Design review of a minibinder against ribosomal protein uL13

A methionine on a helix of the large ribosomal subunit protein uL13 is the landmark of this site, surrounded in the starting complex by nonpolar side chains of an 89-residue minibinder. All structures and binding outcomes here are computed, not measured.

Target sequence: MITIDLKNQTLGRAASRVAILLRGKNHPAFRPNVVSGEKVTVLNIDKVRLSGKKVGQKTYKRYSGYPGGLKMIPFKDVFKKNPGFVFRQAVQGMLPKNKLRKALMKNLIVKR

Starting binder: ESPPEAVLKLLQYLRQGDPDKFFNEAEKYKIDEYIVEMLIIAAGFMDEKEYEEFEEEAEEFKNEEEAEEFLEEVLEKFMEKHPDEIFNQ

Folding the sequences together gives this model.
């Protein structure tokens, strides 16, 4: 089991590190089409940073009670409400688009 | 390269599951990290067929702002499919 502290890391890069570990690409026992079974636990998901210099410069932020389908639900507001879900989606986005992706995601344990 | 072409390369690296090339390409073309993070999250909601359709639509972007707006619409669409995870925590 591998444990990673996500405090002060950006969302995208943290997801990248986790995706690499879940795949086990650099692990000596790596085999295609085989899930290694190694668990990855992430800590401090609520302390992951959102980044992007344009976040404060753009007028894309919109407040939403979310039945209206507003063009922009502020990314930071979604992340604050459910950081674990957002992070899981980011990790899933970094995995190859194949049948093993869901099985790999089962090895991800997200702790606040 | 133009911003739309850089976005297409980023999508190809996400399809392959190659985070190192993905971030190297994003850094090379100085893509806003907000857009980078939105691409990653959007790709996480998509299966292989949906991702291929997304790649085809991305070929029509003319600038970074169009890509950003489209990604936000895509994210909104997929978040509507998961209302309990988004709103009822």
């Amino acid at each position: 089991m591998i444990t990673i502290d996500l405090k002060n890391q950006t969302l995208g890069r943290a997801a990248s590190r986790v995706a690499i570990l879940l795949r086990g690409k650099n692990h000596p026992a790596f085999r295609p089409n085989v899930v290694s079974g190694e668990k990855v636990t992430v800590l401090n998901i609520d302390k992951v940073r959102l980044s992007g210099k344009k976040v404060g410069q753009k007028t894309y932020k919109r407040y939403s009670g979310y039945p209206g389908g507003l063009k922009m639900i502020p990314f930071k507001d979604v992340f604050k409400k459910n950081p674990g879900f957002v992070f899981r989606q980011a990790v899933q986005g970094m995995l190859p688009k194949n049948k093993l992706r869901k099985a790999l995601m089962k090895n991800l344990i997200v702790k606040r | 390269e133009s911003p739309p072409e850089a976005v297409l390369k980023l999508l190809q690296y996400l399809r392959q599951g190659d985070p190192d090339k993905f971030f190297n390409e994003a850094e090379k073309y100085k893509i806003d990290e907000y857009i980078v993070e939105m691409l990653i999250i959007a790709a996480g909601f998509m299966d292989e067929k949906e991702y291929e359709e997304f790649e085809e639509e991305a070929e029509e972007f003319k600038n970074e702002e169009e890509a950003e707006e489209f990604l936000e619409e895509v994210l909104e669409k997929f978040m509507e499919k998961h209302p309990d995870e988004i709103f009822n925590q």

That methionine is target M94. Binder helix 3 runs past it, reaching from target S51 to target F85. Residues belong to the binder unless labelled as the target's. Each variant is compared with the parent sequence, the best design so far, and its substitutions are kept only where stated.

1. F to I at position 23 comes with Q to H at position 89. F23, in helix 2, lies against target G12, R13, S16 and M94, while Q89 grazes target K81 and N82. The modelled interface deteriorates sharply, leaving no reliable placement. A branched side chain may cover this patch less well than a flat ring.

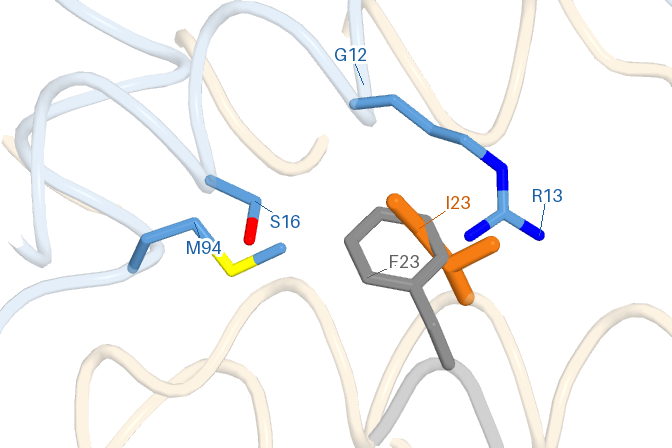
F to I at position 23, overlaid on the parent's pose, with the old side chain gray, the new orange, and target G12, R13, S16 and M94 blue. In every panel, a dashed line is a polar contact in that particular model; the text follows the consensus of the predictions, so the two can differ.

2. F to D at position 22 and Y to S at position 34 replace rings touching target M94 and target V55 and F75, respectively. The pair is predicted to weaken binding greatly. D22 makes no lasting contact and S34 retains only target V55, so lost nonpolar burial is the likely cost.

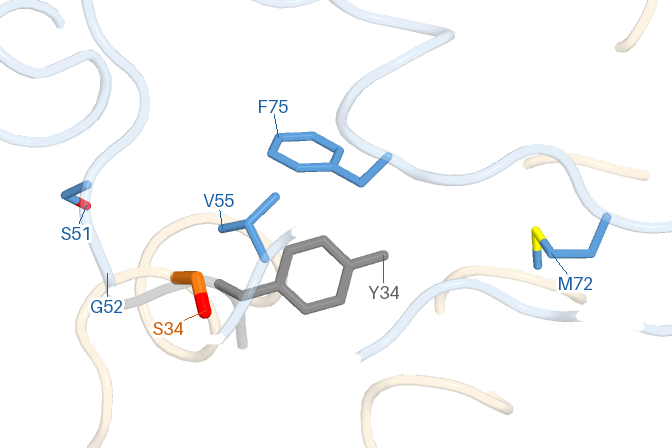
Y to S at position 34, near target V55 and F75.

3. The substitutions are D to A at position 20, F to M at 23, E to L at 72 and E to K at 85. D20 and E72 skim the target, F23 covers the target G12 patch, and E85 meets target N82 and F85. The modelled interface deteriorates severely. No dependable pose emerges, though ring loss at 23 is again a suspect.

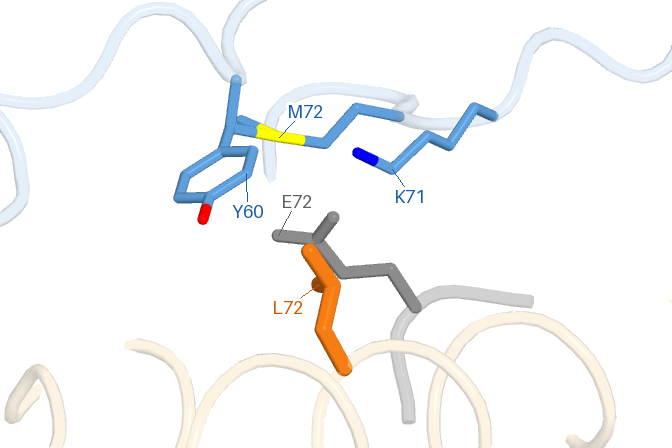
E to L at position 72, overlaid on the parent's pose, near target Y60, K71 and M72.

4. G to A at position 17 accompanies F to V at 45. The loop backbone at G17 hydrogen-bonds to target R23, and F45 rests on target F85 and Q89. Predicted binding holds steady. A17 adds packing on target L95 and P96, perhaps offsetting V45's lost contact with target F85.

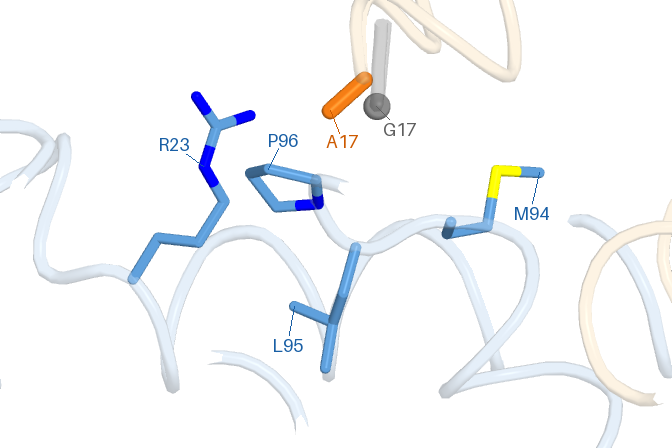
G to A at position 17, near target R23, L95 and P96.

5. F to Y at position 23 and F to L at 45 alter the rings facing target G12 and target F85, respectively. The modelled interface is about as good as before. Both keep their partners, and Y23 adds hydrogen bonds to the backbone of target G12 and R13, which may only repay the cost of burying a hydroxyl.

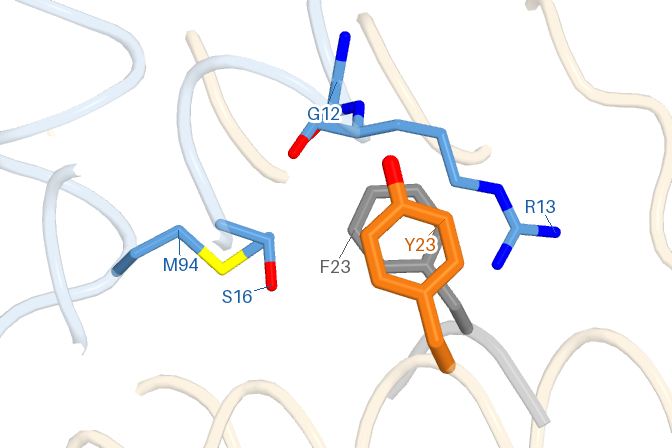
F to Y at position 23, near target G12, R13 and M94.

6. This variant combines F to L at position 23, E to A at 37, I to G at 41 and F to L at 45. Between the two contacting rings, E37 hydrogen-bonds to target S51 and the backbone of target L11 and G12, and I41 meets target L11, F75 and A90. Binding is predicted to weaken greatly, with no trustworthy pose. Lost hydrogen bonds, reduced packing and a helix-loosening glycine could all contribute.

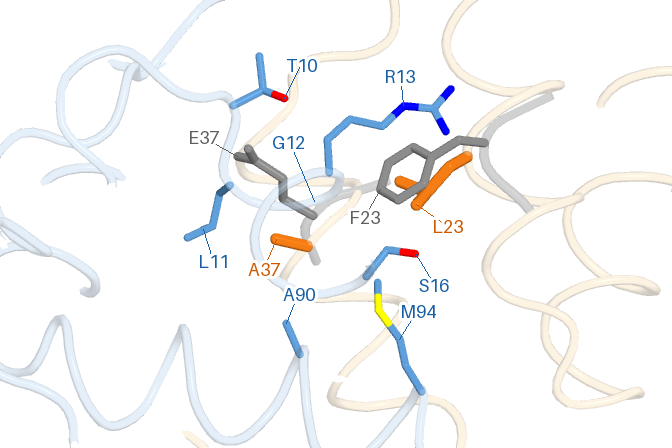
E to A at position 37 and F to L at 23, near target L11, G12 and M94.

7. F to W at position 23 joins I to V at 41, E to S at 76 and E to I at 80. F23 covers the target G12 patch and I41 touches target L11, F75 and A90. In helix 5, E76 meets target Y66 and E80 has no steady partner. The modelled interface improves, and this becomes the parent sequence. W23 hydrogen-bonds to target S16, V41 trades target L11 for target V86, and S76 bonds to the backbone of target I73, while I80 remains peripheral. E33 also gains a salt bridge to target R13. The gain may be shared, since no substitution is isolated.

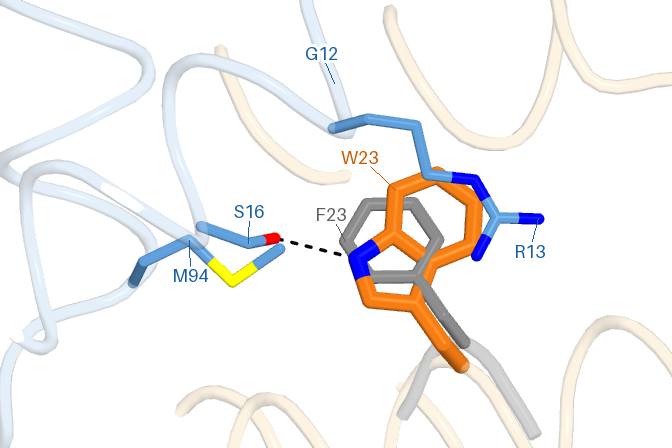
F to W at position 23, near target G12, S16 and M94.

8. The changes are P to M at position 19, E to G at 33, G to L at 44 and E to N at 72. P19 touches target I20 and M94, E33 pairs with target R13, the G44 backbone bonds to target Q92, and E72 bonds to the backbone of target F75. The modelled interface deteriorates drastically, and the binder's placement becomes uncertain. One possibility is that leucine cannot fit where glycine approaches the target helix.

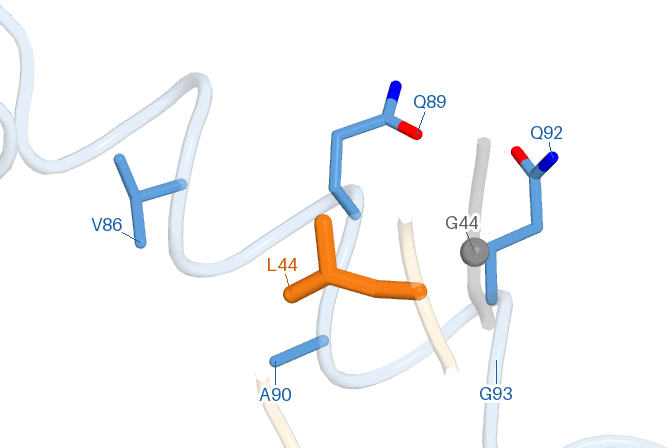
G to L at position 44, near target Q89, Q92 and G93.

9. V to I at position 41 and F to Y at 45 enlarge helix 3 residues that touch target F75, V86 and A90 and target F85 and Q89, respectively. Together they are predicted to weaken binding. Y45 keeps its partners, but I41 exchanges target V86 and A90 for target L11, hinting that valine fits better, although the hydroxyl may also matter.

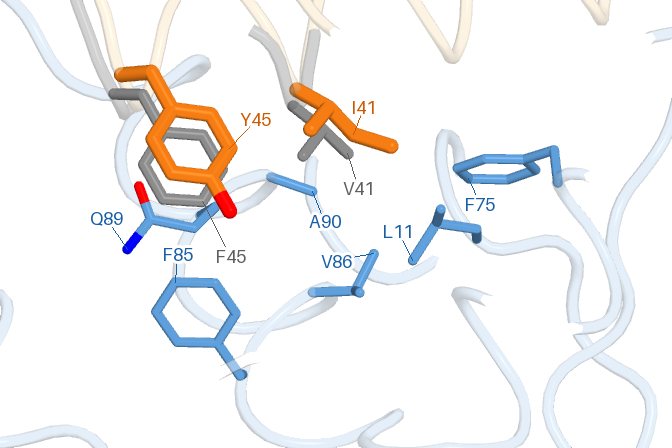
V to I at position 41 and F to Y at 45, near target F75, F85 and V86.

10. V to Q at position 41 comes with E to S at both 66 and 73, and L to A at 75. V41 and L75 both contact target F75, whereas the glutamates touch little or nothing. Predicted binding weakens steeply, and no pose is dependable. Stripping nonpolar cover from target F75 is a plausible cause.

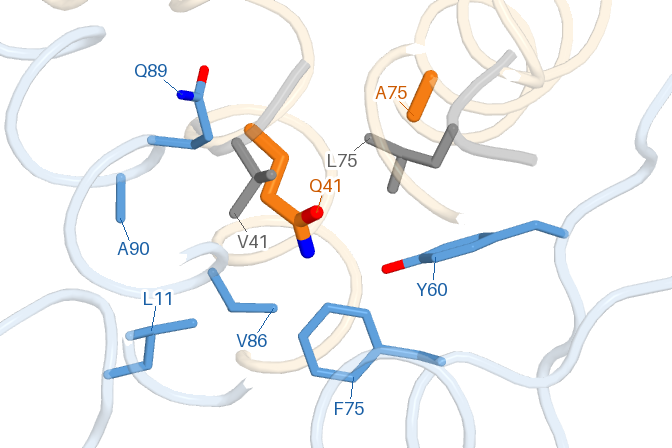
V to Q at position 41 and L to A at 75, near target F75, V86 and A90.

11. The variant carries W to F at position 23, E to D at 33, and F to Y at both 70 and 87. W23 bonds to target S16, E33 to target R13 and S51, and F87 touches target I73; F70 has no steady partner. The modelled interface is essentially unchanged. Packing persists without the target S16 hydrogen bond or the salt bridge from position 33, suggesting that neither is essential.

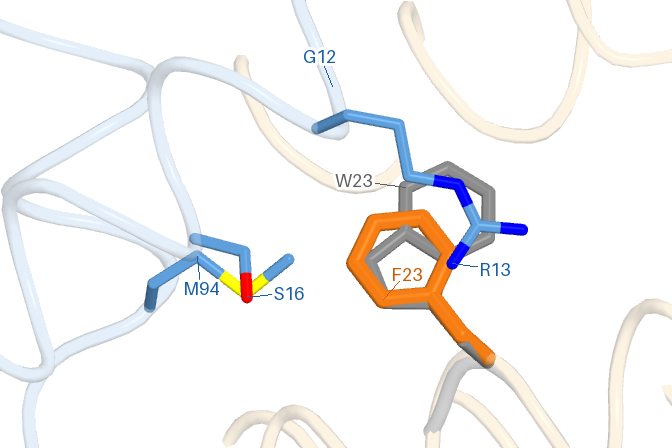
W to F at position 23, near target G12, S16 and M94.

12. Q to K at position 16 accompanies E to D at 33, D to N at 47 and E to D at 69. Q16 and D47 brush the target, while E33 and E69 form salt bridges with target R13 and R62. Predicted binding scarcely moves. Both bridges disappear, so these charge pairs seem to add little.

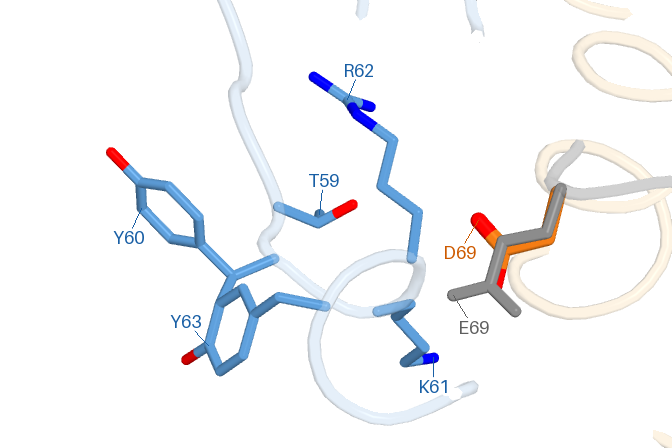
E to D at position 69, near target Y60 and R62.

13. D to E at position 47 and E to L at 69 replace a residue grazing target K97 and the partner of target R62. The modelled interface stays level. E47 pairs with target R101 and L69 settles on target Y60, apparently an even exchange.

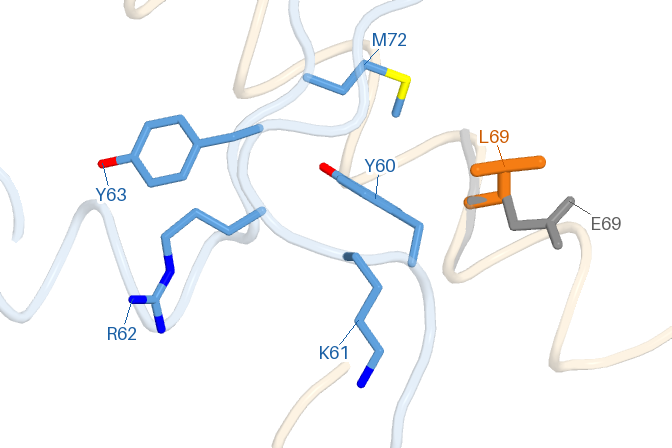
E to L at position 69, near target Y60 and R62.

14. Q to K at position 16 is paired with M to F at 79. Q16 skims target P96, and M79, in helix 5, lies on target V78 and F85. The pair is predicted to strengthen binding, and both enter the parent sequence. F79 also reaches target F75, plausibly filling out an aromatic cluster. It is the likelier contributor, since K16 hardly engages the target and appears in the neutral variant 12.

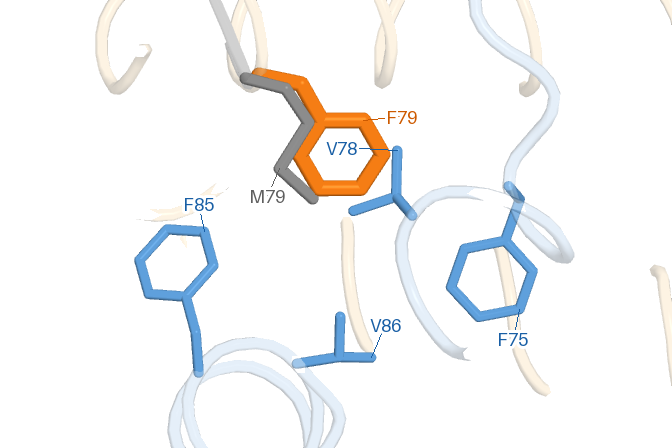
M to F at position 79, near target F75, V78 and F85.

15. Y to F at position 34 comes with I to V at 86. Y34 sits among target L50, K54, V55 and F75 and bonds to the backbone of target K76; I86 touches target V78 and F85. Binding is predicted to stay much the same. F34 keeps most of the packing and V86 still meets target V78, so the hydroxyl appears dispensable.

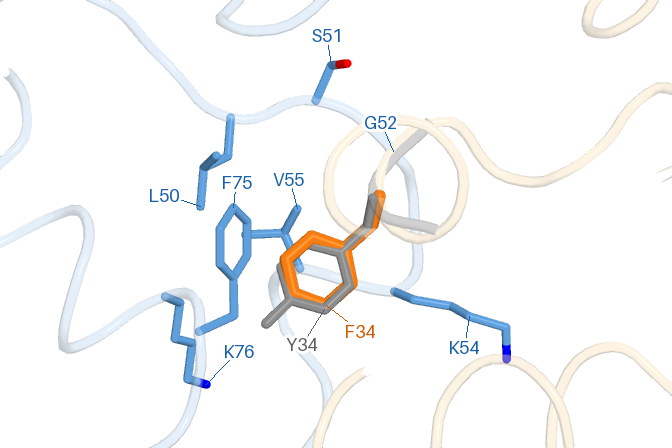
Y to F at position 34, near target K54, V55 and F75.

16. Y to D at position 34 and G to N at 44 replace that same ring and the glycine bonded to target Q92. The modelled interface deteriorates markedly. D34 contacts only target G52, while N44 hydrogen-bonds to target Q89 and G93. The new polar contacts probably cannot repay the lost aromatic packing, and N44 may crowd the helices.

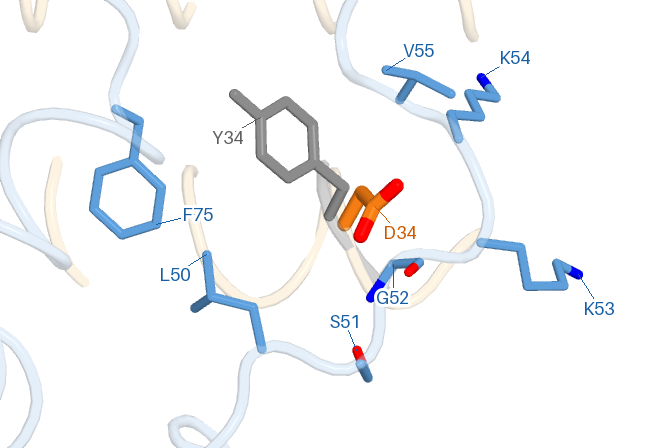
Y to D at position 34, near target G52, V55 and F75.

17. F to L at position 45 joins E to H at 68. F45 rests on target F85 and Q89, and E68 forms a salt bridge with target K54. Predicted binding shows no clear shift. L45 keeps both partners and H68 lies against target K54 and T59, suggesting that packing suffices at both positions.

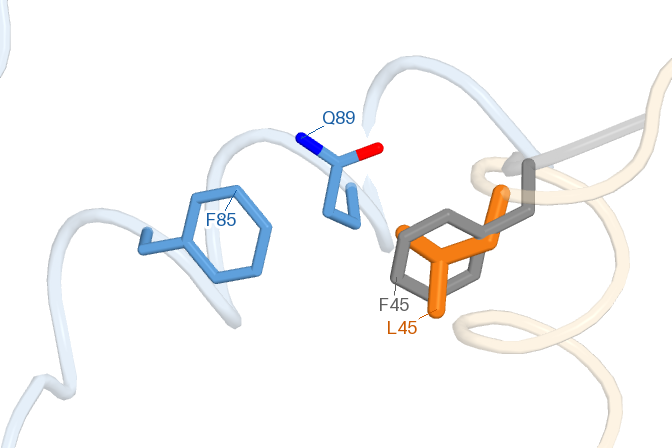
F to L at position 45, near target F85 and Q89.

18. W to H at position 23 accompanies A to Q at 43. W23 spans target G12, R13, S16 and M94, and A43 touches target G93 while its backbone bonds to target R101. The modelled interface deteriorates. Q43 bonds to target K97 instead, and both H23 and F22 lose target M94. Uncovering that methionine may explain the decline.

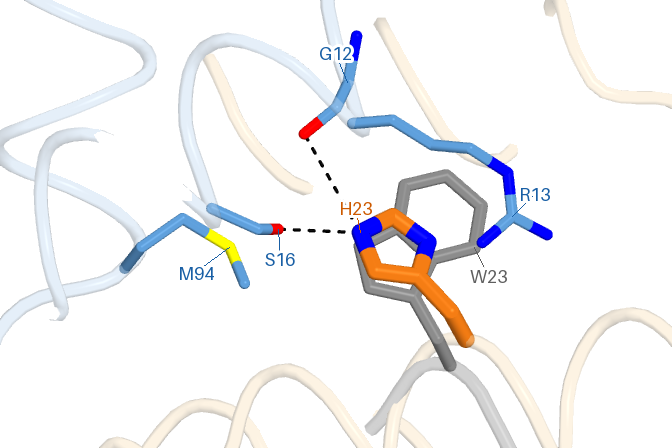
W to H at position 23, near target G12, S16 and M94.

19. I to V at position 86 and Q to N at 89 shorten residues touching target V78 and F85 and target N82, respectively. The modelled interface fares about the same. V86 loses target F85 while N89 hydrogen-bonds to target K81 and N82, probably minor trades at the rim.

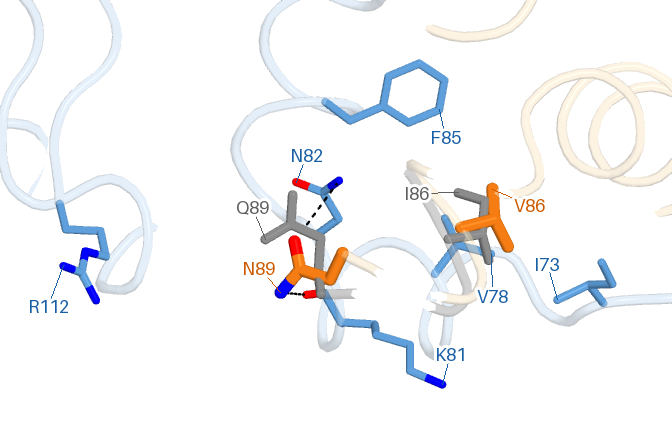
I to V at position 86 and Q to N at 89, near target V78, N82 and F85.

The best design by prediction is variant 14, which differs from the start by K16, W23, V41, S76, F79 and I80.

Final binder: ESPPEAVLKLLQYLRKGDPDKFWNEAEKYKIDEYIVEMLIVAAGFMDEKEYEEFEEEAEEFKNEEEAEEFLEEVLSKFFIKHPDEIFNQ

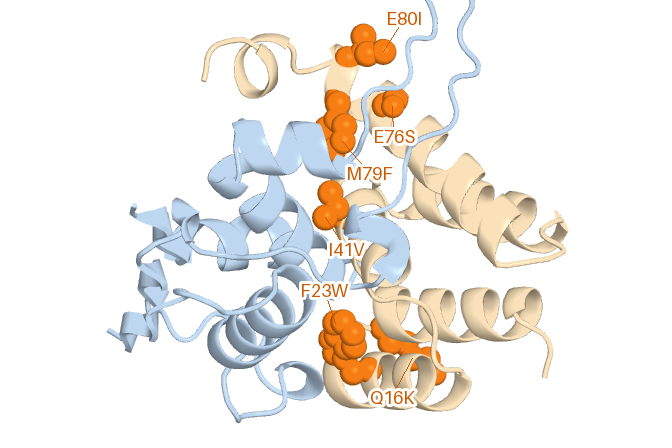
The final complex, with the target pale blue, the binder pale orange and the changed side chains as orange spheres.

The predictions favor nonpolar cover over target M94 and around target F75, V78 and F85. That means F, Y or W at position 23, Y or F at 34, a compact hydrophobic residue such as valine at 41, and probably phenylalanine at 79. Position 45 accepts F, L or V, and the salt bridges from 33, 68 and 69 appear replaceable. The predictions also favor keeping E37 for its hydrogen bonds to the target backbone, G44 for close helix approach and L75 for packing, although these are only ever changed alongside other residues. With the same caution, they disfavor aliphatic residues or histidine at 23, small polar residues at 22 and 34, and glycine or glutamine at 41.